Client: Which surface of the target does this minibinder cover?

Consultant: A patch of helices and loops on glutathione-specific gamma-glutamylcyclotransferase from Alphaproteobacteria, where charged side chains mix with aromatic and aliphatic ones. The 88-residue binder lays its first two helices across it. Every structure and binding effect we discuss is computed, not measured.

Client: Here is the target: MTRKYDLALEPDLPPVDYPLPELPEKEDLWIFGYGSLMWRPGFDHLGIEDAQLYGYHRAFCVTSVVHRGTRENPGLVLGLDRGGSCRGKGILCPSDIREPVIDYLYRREMVTSVYRPKMVRIRLLESGAMASALTFVANPGHEQYCGKPSLEEAARIIARAHGRGGPNVEYLKSTLEHLDEFGIADGPLHRIMELIENGI

And the starting binder: MSEDLSEEEKKLIYRIAKANLVGAEWAYKSYLKTGGKGSEANELLYRIKQMVKYAKAYYEKVKDSLSEEQRKELEESIKFFEDFLKSQ

This is the structural model for those sequences.
Amino acid sequence: MTRKYDLALEPDLPPVDYPLPELPEKEDLWIFGYGSLMWRPGFDHLGIEDAQLYGYHRAFCVTSVVHRGTRENPGLVLGLDRGGSCRGKGILCPSDIREPVIDYLYRREMVTSVYRPKMVRIRLLESGAMASALTFVANPGHEQYCGKPSLEEAARIIARAHGRGGPNVEYLKSTLEHLDEFGIADGPLHRIMELIENGI
Amino acid sequence: MSEDLSEEEKKLIYRIAKANLVGAEWAYKSYLKTGGKGSEANELLYRIKQMVKYAKAYYEKVKDSLSEEQRKELEESIKFFEDFLKSQ
Repeated sequence: MTRKYDLALEPDLPPVDYPLPELPEKEDLWIFGYGSLMWRPGFDHLGIEDAQLYGYHRAFCVTSVVHRGTRENPGLVLGLDRGGSCRGKGILCPSDIREPVIDYLYRREMVTSVYRPKMVRIRLLESGAMASALTFVANPGHEQYCGKPSLEEAARIIARAHGRGGPNVEYLKSTLEHLDEFGIADGPLHRIMELIENGI
Repeated sequence: MSEDLSEEEKKLIYRIAKANLVGAEWAYKSYLKTGGKGSEANELLYRIKQMVKYAKAYYEKVKDSLSEEQRKELEESIKFFEDFLKSQ
């Protein structure tokens, strides 16, 4: 079945030959979102629940050299970095559209290979149940992976960086507005914005 | 390039084309909430453009195998987004 995703790719389409994670047969699939997937899943789903991911945390661990920065002054964007935990959303994908939704998510999330798909364990916070979920984590081996700058370093980068999609600070601001709307606390991201606003 | 697509493969490709247009619909709704201004709006326009490009590429691979209703569905959605993008 992996060869179905190798069909005649156009030069301007991203490859779809990434290995699929091992998925249960004919079951609805949880997708874990820590960023824009939470407010814009992009597929018809059966519901969204608060969820806790263990072993990864939301961080500015990925450089942006086109949309939120340039090669000369890279910006920062979010990724799931190893360690800690992450409050986000589980989004339940119906089994009957699972394959096309996975392809959509791969193309959405893996424009470069800085993110990679991974099956993870999440706790669904309303029920308390543990579930397996597909998510996309930062790849430490990729050139865009930058580790964990200090909050002050991240603030300086985000304050100055500007790309095709606009100022990097607007990316941070939009992210915080959406997180606040969901009642998801993220102290480090708020601290970065505070540093920028106070003139870092 | 394989020209011997199975019926199962053709059905999957149609569904992938449709999934990309659903993604574009979600991005479009989010774009409207921004009021069409700012960096989030610009990012959403870029994402709509990419998803429509993918949907068109997939559609072209299978359009001869689709029903008239399926072709009309995809073409109308693609046309809507292309017209929207041109107006921006």

Each mutant is compared with the parent sequence, meaning the best design so far. Should I worry about the binder substitution Glu40Ser, or welcome it?

Consultant: Binding is predicted to worsen greatly. Glu40, on the binder's second helix, hydrogen-bonds to target Ser174 and His178. Serine is probably too short to reach them, and the mutant has no reliable placement on the target.

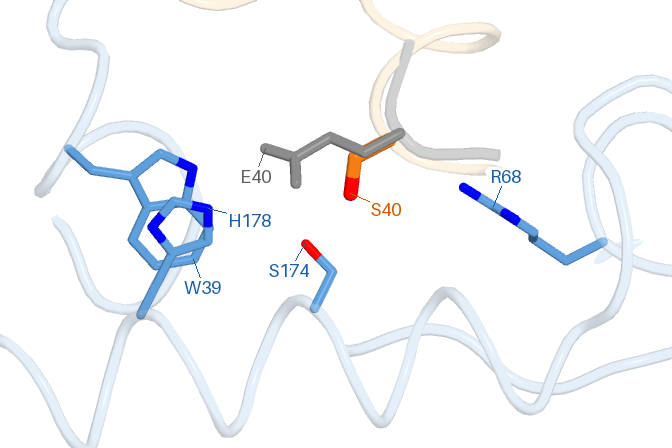
Glu40Ser overlaid on the parent pose near target Arg68, Ser174 and His178, with the old side chain gray, the new one orange and target residues blue. Throughout, dashed lines are the polar contacts of just the one model drawn; the description keeps to bonds found in a majority of the models.

Client: How would you characterise the impact of Asn20Val/Trp26Ala on the bound state?

Consultant: The modelled bound state is strongly destabilised. On the binder's first helix, Asn20 grazes target Tyr104, while Trp26 rests against the target loop at Arg40, Pro41, Gly42, Phe43 and His45. Losing that broad ring could explain why no convincing complex forms, but the two substitutions cannot be separated.

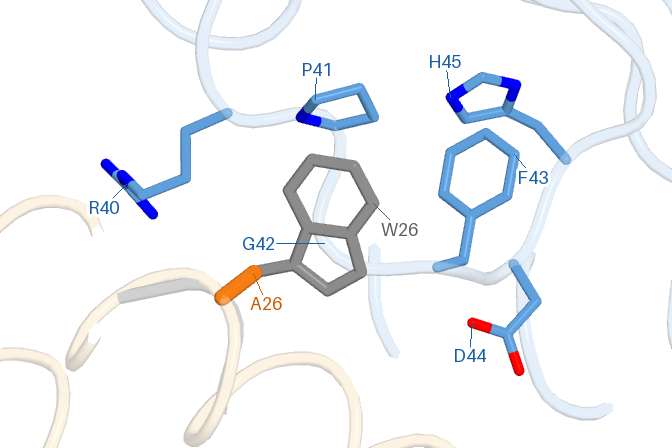
Trp26Ala overlaid on the parent pose beside target Arg40 through His45.

Client: Evaluate the effect of Trp26Tyr on affinity.

Consultant: Predicted affinity falls sharply, and the binder's position becomes uncertain. Tyrosine is still aromatic, so the target loop seems to need something more particular, perhaps the size and shape of tryptophan's double ring.

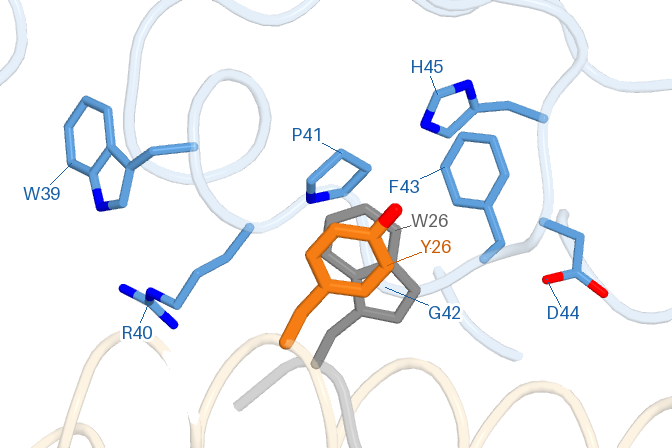
Trp26Tyr beside target Trp39 through His45.

Client: Does Ser39Thr/Leu44Glu make a better or a worse binder?

Consultant: A much worse one is predicted, with no dependable pose. On the second helix, Ser39 hydrogen-bonds to target Arg68 and Leu44 lies against target Arg40. Threonine adds a branch, and glutamate replaces a nonpolar surface with charge. Either could be responsible.

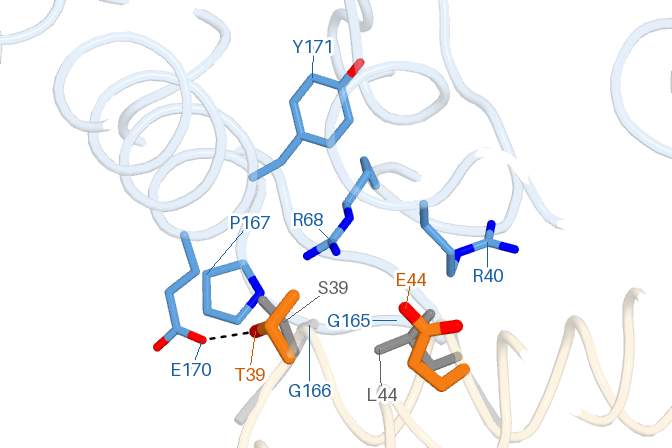
Ser39Thr/Leu44Glu near target Arg40, Arg68 and Glu170.

Client: Is Val22Phe cause for worry or for hope?

Consultant: Binding is predicted to worsen. Val22, on the first helix, touches target Phe43, and phenylalanine reaches Gly42 and Asp44 as well. However, binder Trp26 loses target His45, and binder Glu40 loses its hydrogen bond to target His178. The larger ring seems to gain local contact at the expense of the wider fit.

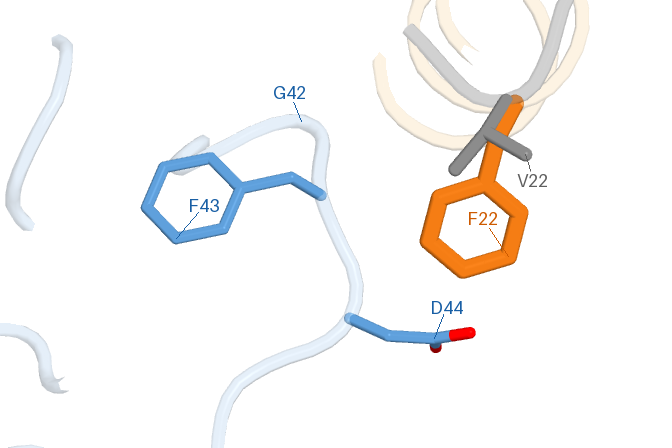
Val22Phe beside target Gly42, Phe43 and Asp44.

Client: What does Trp26Phe/Tyr54Trp do to the bound state?

Consultant: It is predicted to be greatly destabilised, leaving no trustworthy arrangement. The ring facing the target loop shrinks, while Tyr54, which meets target Leu13 and Arg107 from the second helix, gives way to a larger one. The result resembles Trp26Tyr, though either substitution may contribute.

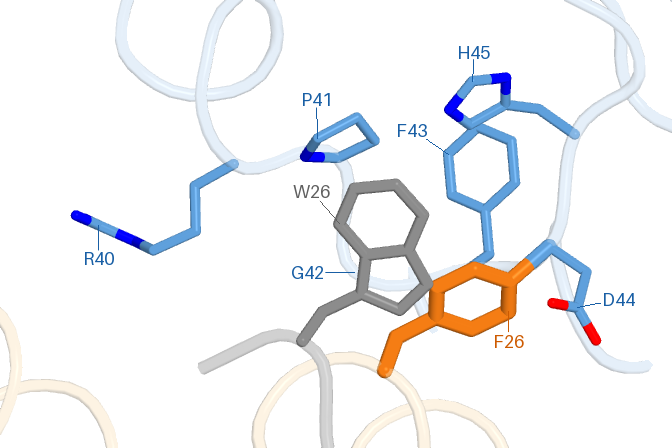
Trp26Phe beside target Arg40 through His45.

Client: Evaluate Lys61Ile for its effect on affinity.

Consultant: Computed affinity drops steeply. Lys61, on the second helix, only brushes target Leu7, yet the isoleucine mutant cannot be placed with confidence. That slight contact does not explain the loss.

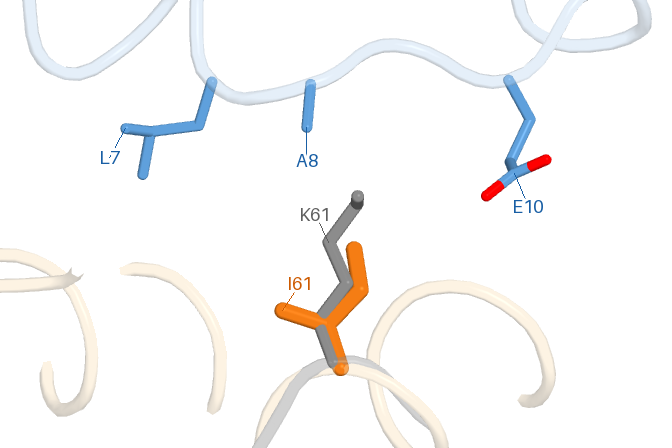
Lys61Ile overlaid on the parent pose near target Leu7, Ala8 and Glu10.

Client: Would Ile16Lys give a better or a worse binder?

Consultant: A far better one, by prediction. Ile16, on the first helix, sits against target Tyr5, Pro100 and Asp103. Lysine gives up Tyr5, keeps the other two and forms a salt bridge with Asp103. Its carbon chain probably preserves the packing while its positive tip complements the acid. This mutant becomes the parent sequence.

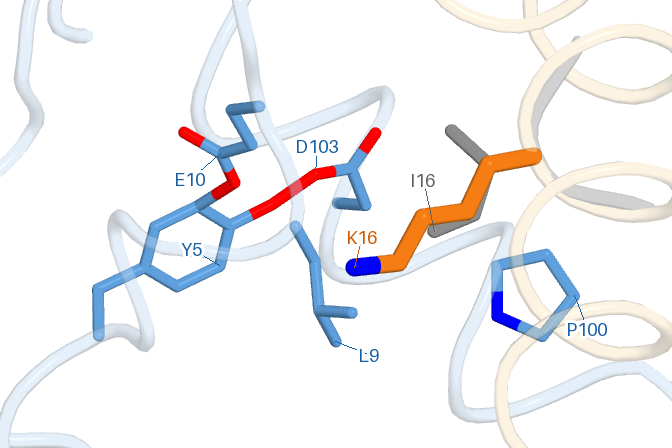
Ile16Lys near target Tyr5, Pro100 and Asp103.

Client: On that background, should Glu40Ile worry or encourage me?

Consultant: Binding is expected to be much weaker. Isoleucine touches target Ser174 but cannot make glutamate's hydrogen bonds to Ser174 and His178. A new salt bridge between binder Lys53 and target Glu10 apparently fails to compensate. Taken with Glu40Ser, this suggests the position needs both reach and polarity.

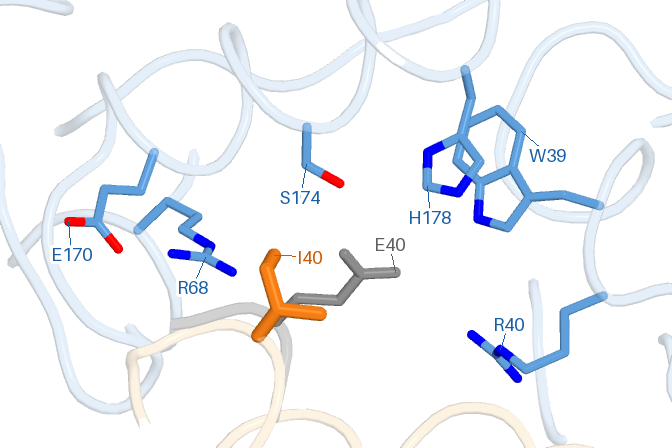
Glu40Ile near target Ser174 and His178.

Client: How does the bound state respond to Glu9Tyr/Tyr58Leu?

Consultant: It is strongly destabilised in the prediction. Binder position 9, on the first helix, has no lasting target contact with either side chain. Tyr58, on the second, hydrogen-bonds to target Asp103 in this parent sequence, whereas leucine finds no steady partner. The binder shifts, its Ser39 losing target Arg68 and its Tyr46 losing target His67. The missing hydroxyl is a plausible cause, but it is not tested alone.

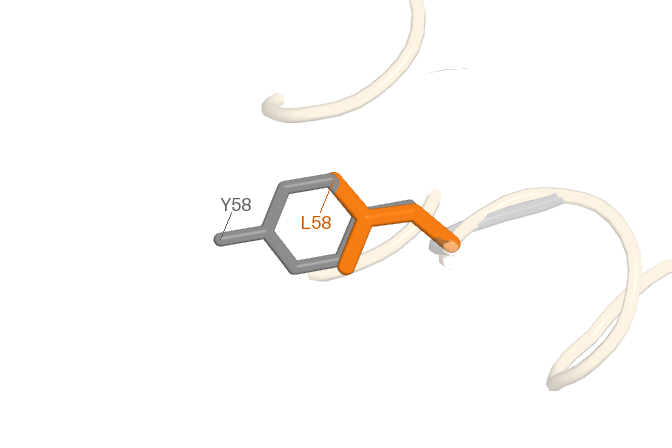
Tyr58Leu, with the parent binder overlaid on the mutant's pose.

Client: Assess the effect of Glu40Thr/Glu43Tyr on affinity.

Consultant: Modelled affinity decreases greatly, and no clear pose emerges. Threonine probably cannot span the gap to target Ser174 and His178. A helical turn away, binder Glu43 only skims target His67 and Arg68, and the effect of tyrosine there remains unresolved.

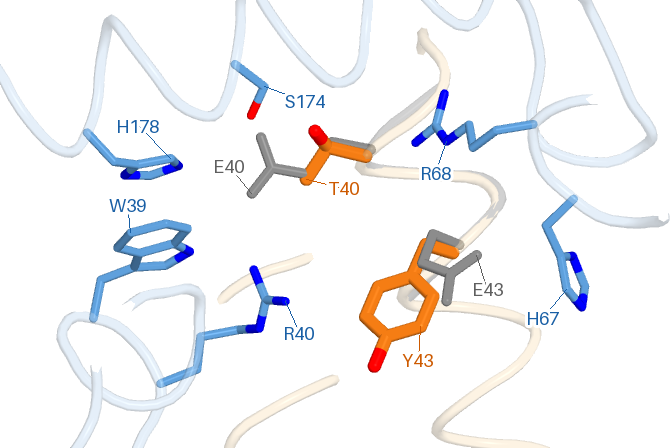
Glu40Thr/Glu43Tyr overlaid on the parent pose near target His67, Arg68, Ser174 and His178.

Client: Is the binder better or worse with Lys61Glu?

Consultant: Far worse, according to the prediction. Neither side chain holds a steady target contact, yet the pose moves and binder Leu12 loses target Glu99. Reversing a charge might disturb longer-range attraction, but the direct contacts offer no explanation.

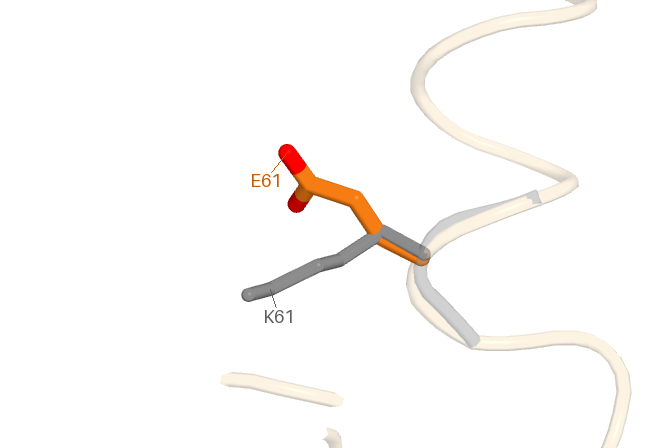
Lys61Glu, with the parent binder overlaid on the mutant's pose.

Client: Should I be concerned or hopeful about Trp26Leu?

Consultant: Binding is predicted to deteriorate severely, with no credible placement. Leucine is hydrophobic, but presumably cannot cover the target loop around Pro41 and Phe43 as tryptophan's flat surface does.

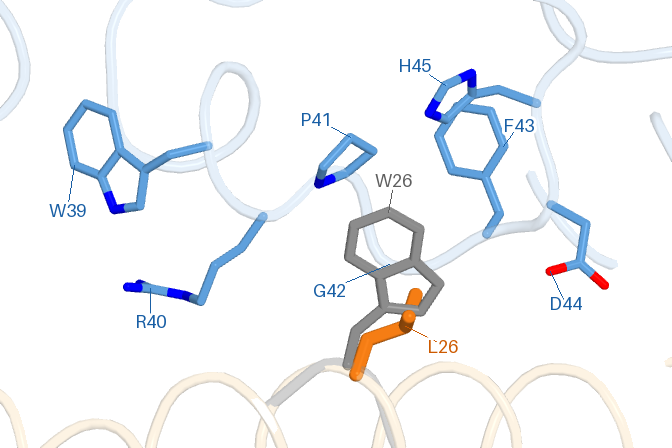
Trp26Leu overlaid on the parent pose beside target Trp39 through His45.

Client: How would you describe the bound state with Asn20Phe/Arg47Glu?

Consultant: It is predicted to be stabilised. Binder Asn20 scarcely reaches target Asp103 and Tyr104, while phenylalanine settles against both and Arg107. On the second helix, Arg47 puts positive charge beside target Arg40, and glutamate replaces that likely repulsion with a salt bridge. Binder Leu12 also gains contact with target Pro100. Both substitutions make chemical sense, though their shares are unknown. They join Lys16 in the parent sequence.

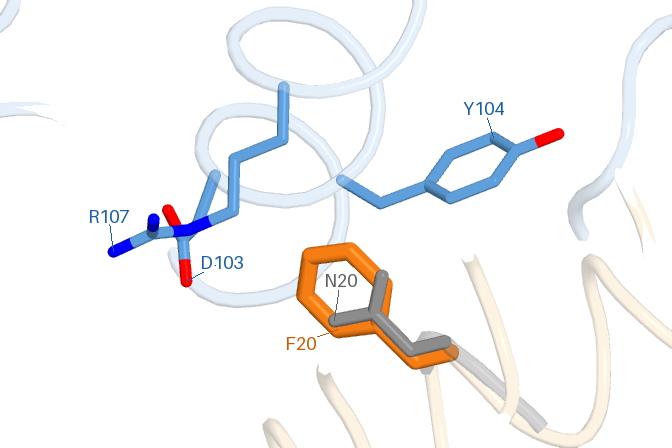
Asn20Phe beside target Asp103, Tyr104 and Arg107.

Client: Evaluate what Gly23Lys/Tyr58Phe does to affinity.

Consultant: Expected affinity falls a long way, and the pose is undetermined. Gly23, on the first helix, lightly touches target Gly42 and Tyr104, where lysine may not fit. Phenylalanine at binder position 58 lacks the hydroxyl that now bonds to target Asp103 and Arg107. Either could be costly.

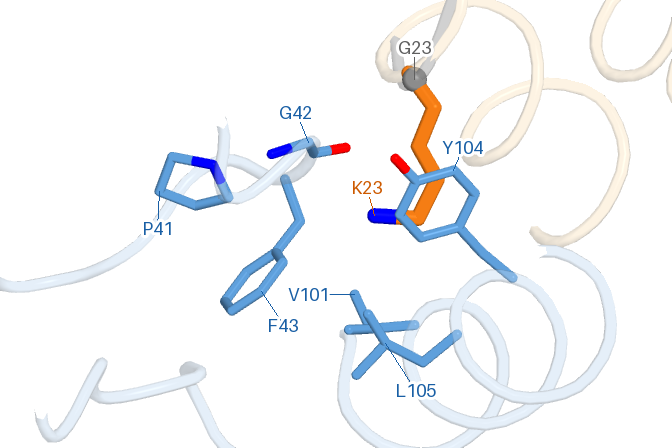
Gly23Lys overlaid on the parent pose near target Gly42, Phe43 and Tyr104.

Client: Does Tyr46Arg/Tyr54His leave a better or a worse binder?

Consultant: Neither; predicted binding stays comparable. At position 46 on the second helix, arginine keeps tyrosine's contact with target His67 and adds a hydrogen bond to it. Histidine at 54 retains target Arg107 but loses Leu13. These effects may cancel, or both may be small. The parent sequence stays.

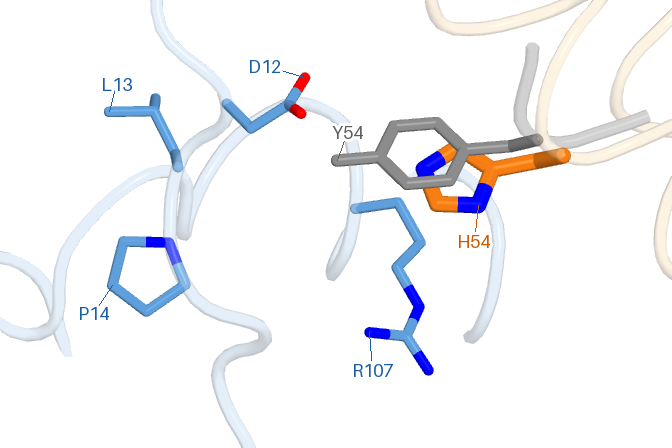
Tyr54His near target Asp12, Leu13 and Arg107.

Client: Should I fear Gly23Tyr, or welcome it?

Consultant: Binding is predicted to be far weaker, and the mutant has no well-defined pose. Glycine probably lets the first helix approach target Gly42 and Tyr104 closely, leaving too little room for a ring. Crowding would also fit the mutant carrying lysine here.

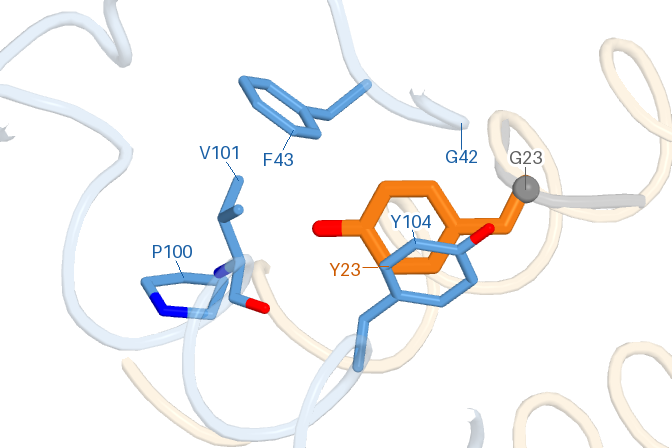
Gly23Tyr overlaid on the parent pose near target Gly42, Val101 and Tyr104.

Client: What is the impact of Asn42Phe/Glu43Trp on the bound state?

Consultant: Its computed stability is about the same. On the second helix, Asn42 has no regular partner, whereas phenylalanine reaches target Arg164 and Gly165. Tryptophan trades Glu43's salt bridge with target Arg68, present in this parent sequence, for contact with His67. Binder Ser39 loses its backbone hydrogen bond and packing with target Glu170, and binder Tyr54 loses target Leu13. Gains seem to offset losses, and neither substitution is kept.

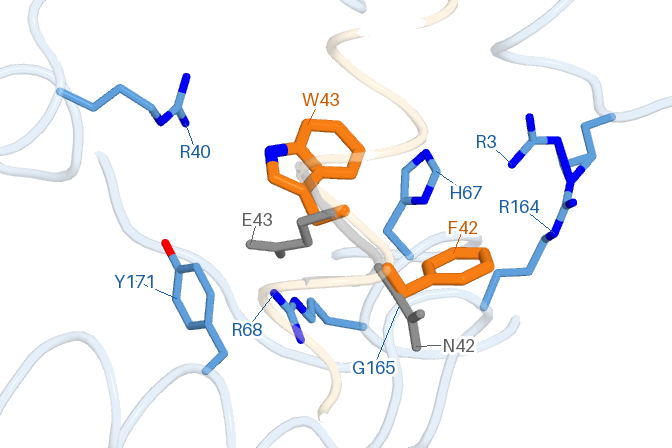
Asn42Phe/Glu43Trp near target His67, Arg68, Arg164 and Gly165.

Client: Which design ranks best overall?

Consultant: Ile16Lys/Asn20Phe/Arg47Glu, which has a confidently modelled interface and is predicted to bind far better than the start.

Its sequence is: MSEDLSEEEKKLIYRKAKAFLVGAEWAYKSYLKTGGKGSEANELLYEIKQMVKYAKAYYEKVKDSLSEEQRKELEESIKFFEDFLKSQ

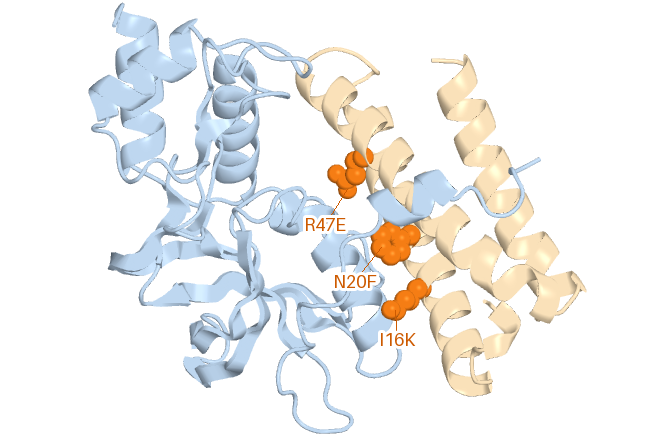
The final complex, with the target pale blue, the binder pale orange and the side chains of Ile16Lys/Asn20Phe/Arg47Glu as orange spheres.

Client: So what does this target want from a binder?

Consultant: On the binder's first helix, the predictions favour lysine at 16 to pair with target Asp103, glycine at 23 for a close approach, and tryptophan at 26 to cover the target loop from Arg40 to His45. On the second, they favour glutamate at 40, long and polar enough to bond with target Ser174 and His178. Phenylalanine at 20 against target Tyr104 and glutamate at 47 opposite target Arg40 are favoured as a pair.

Binder Ser39, Leu44 and Tyr58 look worth keeping, though the evidence comes from double mutants. So does Lys61, for reasons the contacts leave unclear. Positions 42, 43, 46 and 54 tolerate certain paired substitutions without gain.

The predictions argue against large side chains at 22 or 23, smaller ones at 26, and short or nonpolar ones at 40. They favour matching the target's charges and adding bulk only where the existing contacts survive.